# Minibinder variants against an Oscillospiraceae helix-turn-helix domain

The target is a helix-turn-helix domain from Oscillospiraceae.

Target sequence: MNEFGNRLKKIRIEKNMSQKDFASRANIDKSMMCRYENGEKRPTYEALCSIAREHNISLDYLCGLQQSGTVSLIGLTDGQADCVRLLIDAFHEYNNTVRKRLSDEQYRVLGQILAEFLK

Starting binder sequence: SALREAFRRLIDLVGDDDATDADVDEYEAFLERAIAETDSPRTRRGLEAILRFVRNSLRPYVRRRAAQ

The predicted pose of the binder on its target:
Amino acid sequence: MNEFGNRLKKIRIEKNMSQKDFASRANIDKSMMCRYENGEKRPTYEALCSIAREHNISLDYLCGLQQSGTVSLIGLTDGQADCVRLLIDAFHEYNNTVRKRLSDEQYRVLGQILAEFLK
Amino acid sequence: SALREAFRRLIDLVGDDDATDADVDEYEAFLERAIAETDSPRTRRGLEAILRFVRNSLRPYVRRRAAQ
């Protein structure tokens, strides 16, 4: 069963990337990437880390230990990263305890907080 | 942490259709106390950013909604 190879292909397609571009960004030959996707070869730990790092995905997601994707905070300022992490945590709690979704206006108002964290 | 708690309460407050100006007053007081109490400059900056958002965006929204 080729669960890893299928997941790898799914991630690449979601990013709208060819095997060549996906492989080269992670410093991997296109032919080796093809073999990983087809289940003909297991990636080394180093290859897994390179794919995860260069494509900004978690090893947990790449290895199928998460059902939803993650996003990398690499490249954000400390303030931006703090705001994003805390907003994500707060939305998780809100969705778990409050059945009503925020309205479009409430989302727009909440989004104005970003300007205060970018200063 | 105080900053995590502030974000949690903020989303609850933004999403509460019944929130009043008094509810915003209570949240602002919480923020002001947390700002005074924290030893962390990073936490203080974050709480101050939230306080500015409350004053510039949240309170006007709550008041507009109440006028409807």

All structures and binding effects described here are computed rather than measured.

## Mutant 1

L10->W + I11->S brings a large predicted loss in complex formation. In the starting binder, both helix 1 residues touch target L110, and I11 also meets target A90, F91 and Y94. The mutant cannot be placed reliably; tryptophan may crowd this hydrophobic patch, or serine may leave it unfilled.

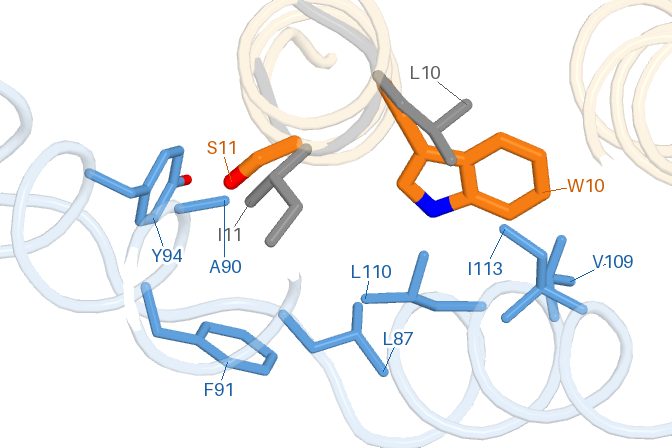
L10->W + I11->S overlaid on the starting pose near target A90, F91, Y94 and L110, with old side chains gray, new ones orange and target residues blue. Only one of the repeated predictions is pictured each time, with dashes for its possible hydrogen bonds; some don't hold up in repeat predictions, and the text doesn't count them.

## Mutant 2

With I11->V + Y61->P, predicted affinity falls sharply, and no dependable binding geometry emerges. Valine shortens a hydrophobic side chain, while proline removes the ring lying against target E105, Q106 and V109 and may distort binder helix 3. Either could be responsible.

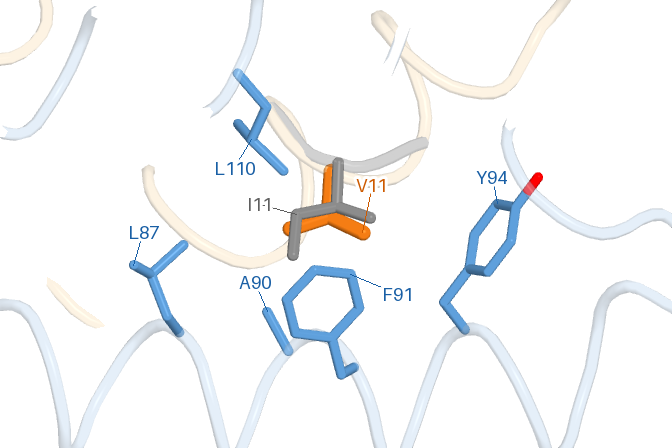
I11->V overlaid on the starting pose near target A90, F91, Y94 and L110.

## Mutant 3

Where D21->E is made, modelled affinity is essentially preserved. Neither acid makes a lasting target contact from this helix 2 position. The starting binder remains the current lead.

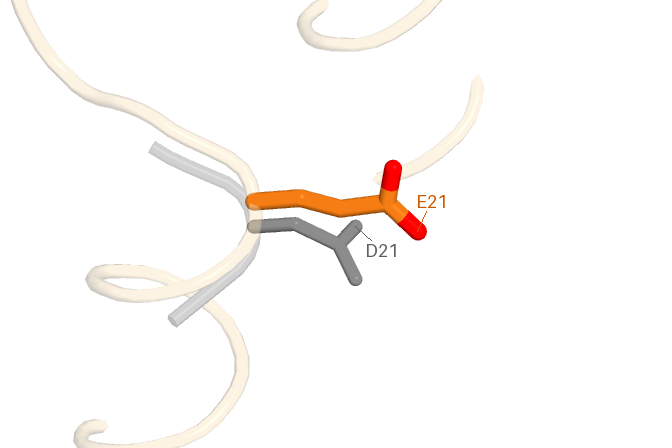
D21->E, with no target residue near enough to draw.

## Mutant 4

F7->I + R42->K is expected to leave the complex about as stable as before. In helix 1, isoleucine retains target L86 and L87 but no longer reaches I113 or F117. In helix 3, lysine keeps the positive charge that pairs with target D82. Neither replacement is retained.

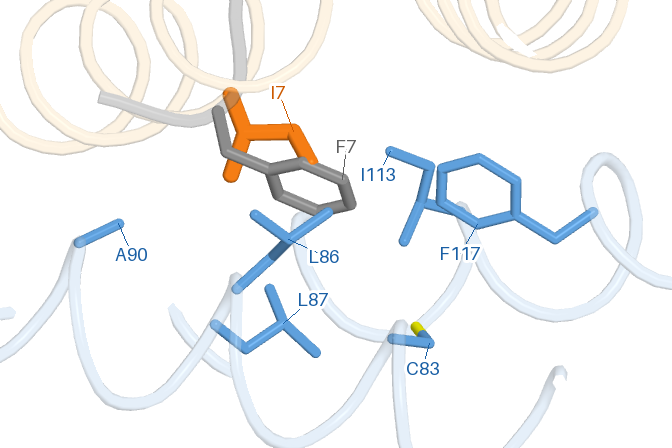
F7->I beside target L86, L87, I113 and F117.

## Mutant 5

The computed consequence of D12->F + N56->R is a gain in binding. Binder D12 only grazes target Y94 and V98, whereas phenylalanine rests against E93, Y94, T97 and V98, plausibly extending the nonpolar face of helix 1. In helix 3, R56 turns a hydrogen bond to target E116 into a salt bridge, though it lies near the positive target K119, as binder R52 no longer does. The contributions cannot be separated, and both replacements enter the current lead.

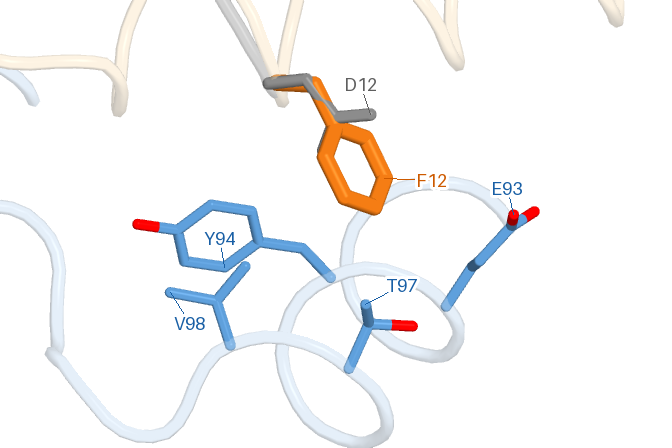
D12->F beside target E93, Y94, T97 and V98.

## Mutant 6

With Y61->E, predicted affinity drops. Glutamate still touches target V109, but loses the packing against E105 and Q106 and the hydrogen bond to Q106. Its negative charge near target E105 probably adds to the cost.

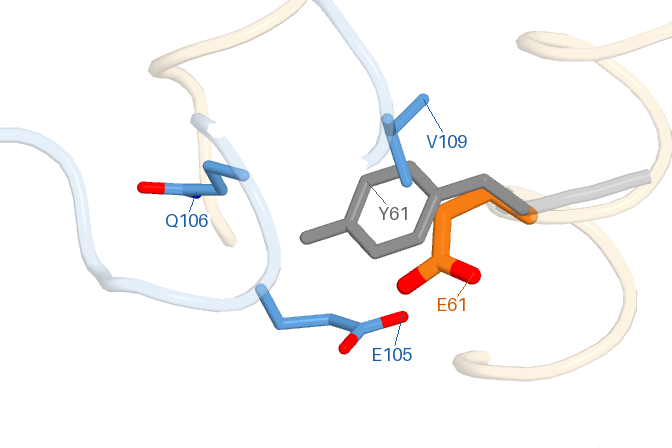
Y61->E beside target E105, Q106 and V109.

## Mutant 7

Where R52->N is introduced in helix 3, computed affinity holds roughly steady. Asparagine stays against target E116 without arginine's salt bridge or its hydrogen bond to the backbone. These bonds seem dispensable, perhaps because binder R56 also pairs with that glutamate. The current lead keeps R52.

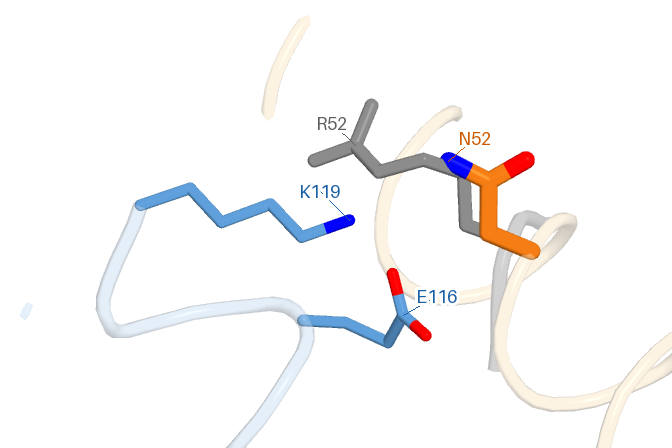
R52->N beside target E116 and K119.

## Mutant 8

G15->L + Y61->T is expected to weaken the complex greatly. In the current lead, the G15 backbone at the end of helix 1 hydrogen-bonds to target K100. Leucine may fit poorly there, and threonine probably covers less of the target than Y61 does, but the mutant's placement is too uncertain to tell.

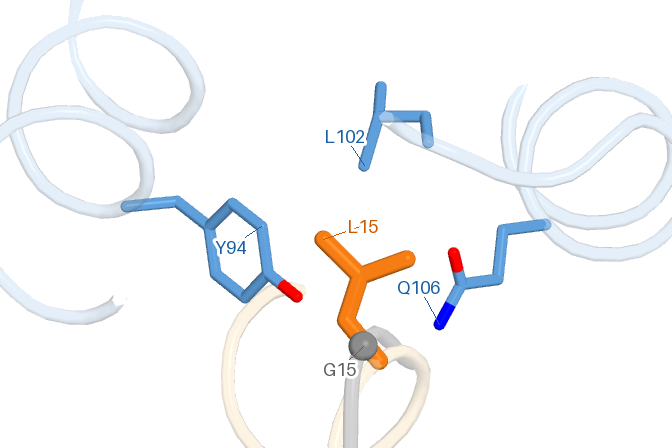
G15->L beside target Y94, L102 and Q106.

## Mutant 9

Y61->L + R64->K gives a predicted loss in binding. Leucine touches target E105 and V109 but gives up Q106, while lysine maintains the salt bridge to E105. Packing also disappears between binder L10 and target L110, and between binder S57 and target Q112. The missing ring is a plausible cause, although it is not tested alone here.

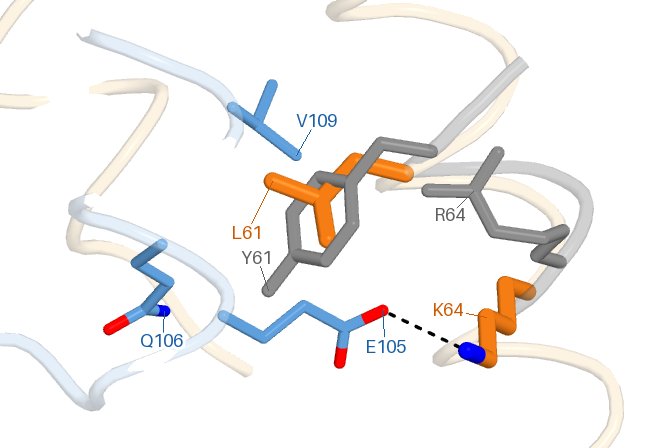
Y61->L + R64->K beside target E105, Q106 and V109.

## Mutant 10

With F53->L + L58->K, modelled affinity falls steeply. In helix 3 of the current lead, F53 lies against target V109, L110, Q112 and I113, while L58 has no persistent partner on the target. Without a trustworthy mutant complex, the contacts do not explain the loss.

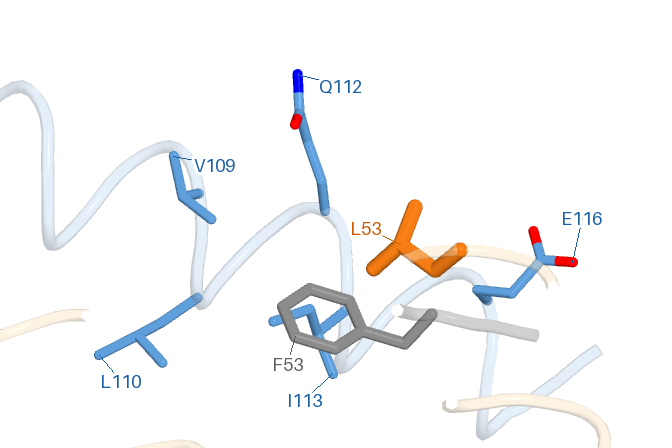
F53->L beside target V109, L110, Q112 and I113.

## Mutant 11

Where R52->N + F53->D is made, predicted affinity is about the same. Binder N52 disengages, and D53 meets target Q112, I113 and E116, hydrogen-bonding to the I113 backbone. Binder F7 gains target L114, and binder L10 and I50 gain target I113. These gains may offset repulsion from target E116 and the packing lost by binder R4 and A49. The pair is not carried forward.

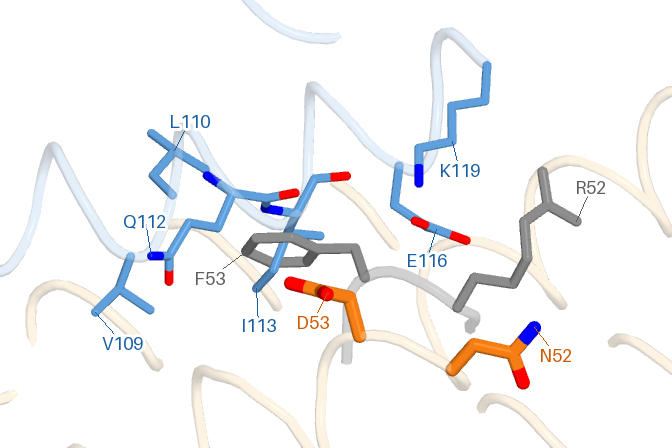
R52->N + F53->D beside target Q112, I113, E116 and K119.

## Mutant 12

Y61->F is expected to leave binding essentially unchanged. Phenylalanine covers target E105, Q106 and V109 without the hydrogen bond to Q106, suggesting that the ring matters more than the hydroxyl. The current lead keeps tyrosine.

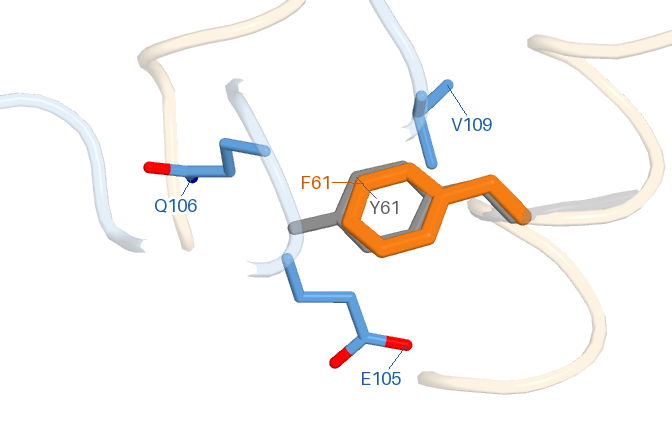
Y61->F beside target E105, Q106 and V109.

## Mutant 13

For F53->I + R64->S, the computed result is a loss in complex formation, with no reliable bound arrangement. Serine cannot reproduce the salt bridge from binder R64 to target E105, and beta-branched isoleucine may sit awkwardly against the target helix. Either may contribute.

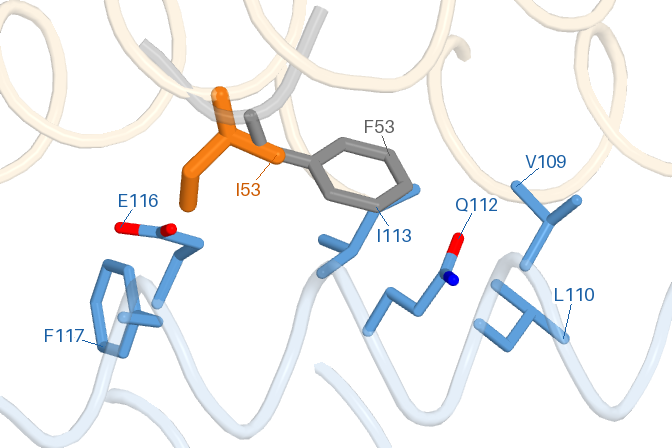
F53->I beside target V109, Q112, I113 and E116.

## Mutant 14

With F53->S, predicted affinity rises. Serine keeps target I113 and adds E116, leaving V109, L110 and Q112. Binder F7 now reaches target L114 and binder L10 reaches target I113, although binder A49 and R52 lose some contacts. Removing the bulky ring may let helix 1 settle more closely against the target. This mutant becomes the current lead.

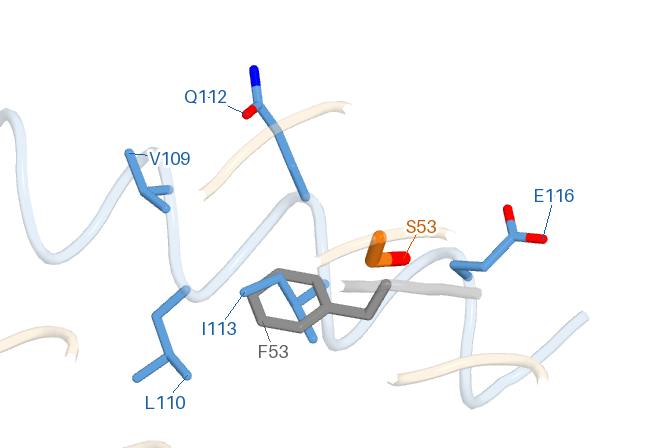
F53->S beside target V109, L110, Q112, I113 and E116.

## Mutant 15

Where G46->A is made in helix 3, modelled affinity declines. Glycine only brushes target F117, and alanine brushes C83 as well. Binder I11, V14 and A49 gain contacts, but binder F7, L10 and A49 lose target L114, L110 and E116, respectively. Even a methyl group may disturb the fit here.

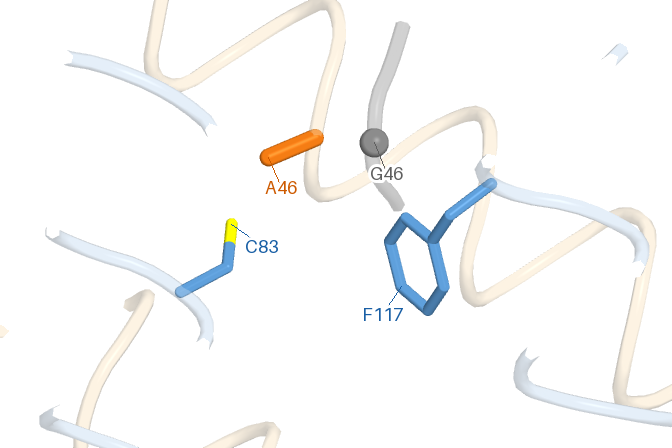
G46->A beside target C83 and F117.

## Mutant 16

L10->D is expected to weaken the complex. Aspartate retains target I113 but loses L110, and among other shifts, binder F7 and I50 lose target L114 and F117, respectively. Stripping water from a carboxylate beside these nonpolar residues is probably costly.

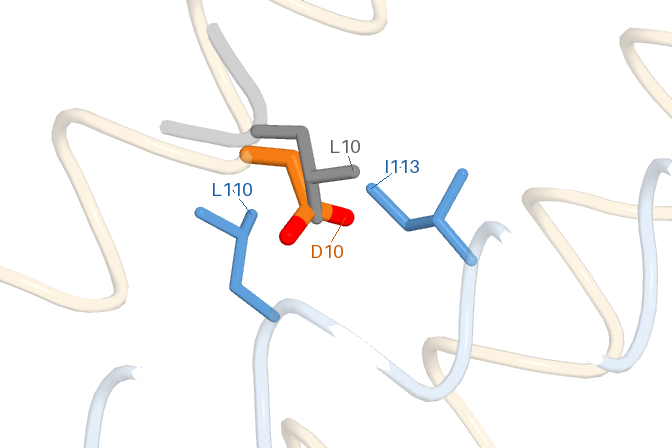
L10->D beside target L110 and I113.

## Mutant 17

S53->G + S57->G yields a predicted gain in binding. The helix 3 serines contact target Q112, I113 and E116, with a hydrogen bond to Q112, whereas the glycines only skim the surface. Binder L3 gains target F117, while binder F7 loses target C83. The direct contacts do not explain the gain, though a flatter face may seat the binder better. Both replacements join the current lead.

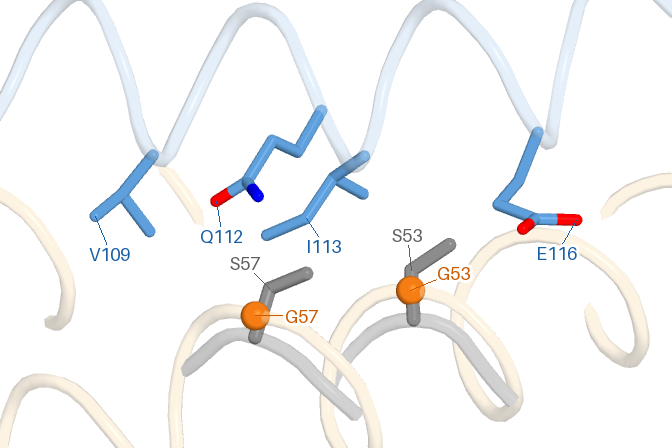
S53->G + S57->G beside target V109, Q112, I113 and E116.

## Mutant 18

With L3->Y + F7->M, computed affinity falls. Both helix 1 positions keep target L86 but lose F117, and position 7 also loses target L114. Binder L10 separates from target L110. New contacts from binder I11, R42 and A49 apparently fail to compensate for the lost hydrophobic packing.

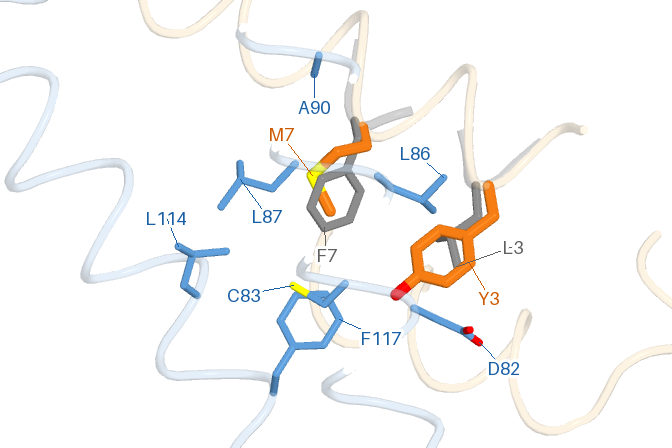
L3->Y + F7->M beside target L86, L87, L114 and F117.

## Mutant 19

Where L10->A is made, predicted affinity decreases. Alanine loses target L110 and scarcely reaches I113, although binder F7, V14 and I50 add contacts. Together with L10->D, this suggests that the site needs the nonpolar bulk of leucine.

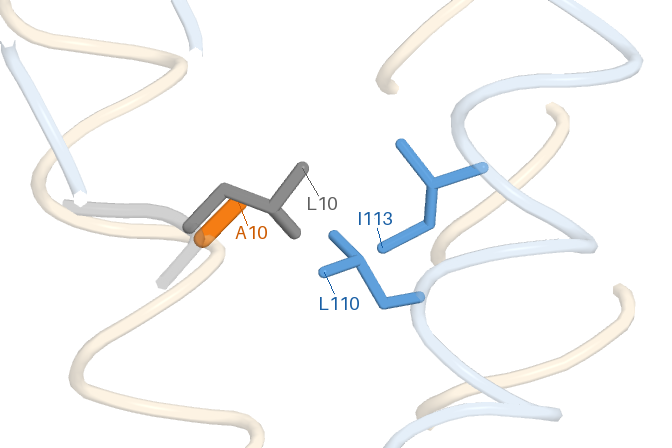
L10->A beside target L110 and I113.

## Final design and target preferences

The best design is mutant 17, which differs from the start by D12->F + F53->G + N56->R + S57->G. It is predicted to bind far better than the start, with a confidently modelled interface.

Final binder sequence: SALREAFRRLIFLVGDDDATDADVDEYEAFLERAIAETDSPRTRRGLEAILRGVRRGLRPYVRRRAAQ

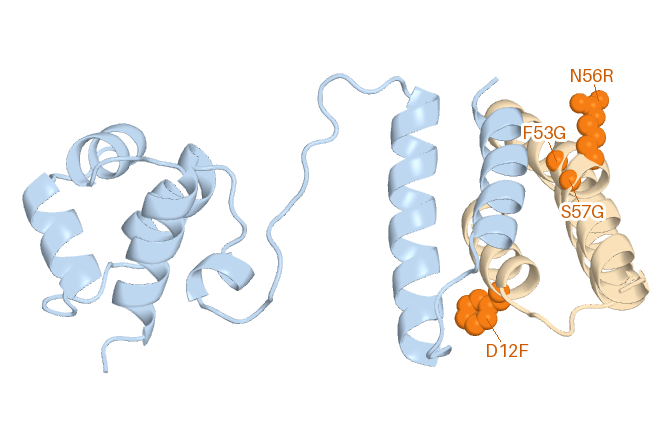
The final complex, with the target pale blue, the binder pale orange and the side chains that differ from the start as orange spheres.

The predictions favor a hydrophobic face on binder helix 1. Binder L3 and F7 together cover target L86, L87, L114 and F117, while binder L10 and I11 cover target A90, F91, Y94, L110 and I113. Binder F12 extends this face to target T97 and V98, although its benefit is seen only together with R56.

On helix 3, the predictions favor little bulk in the middle, with glycine at 46, serine or glycine at 53, and glycine at 57 alongside G53. Position 61 is best served by an aromatic ring against target E105, Q106 and V109. Binder arginines 4, 8, 42, 56 and 64 pair with target D89, E93, D82, E116 and E105, respectively, although their individual value is untested, and the salt bridge from binder R52 appears dispensable.

The predictions argue against a small or acidic residue at binder position 10, added bulk at 46 and an acid at 61. Smaller residues at 11, leucine at 15, branched aliphatic residues at 53, lysine at 58, other nonaromatic residues at 61 and the L3->Y + F7->M pair also warrant caution, though the evidence comes only from combined replacements.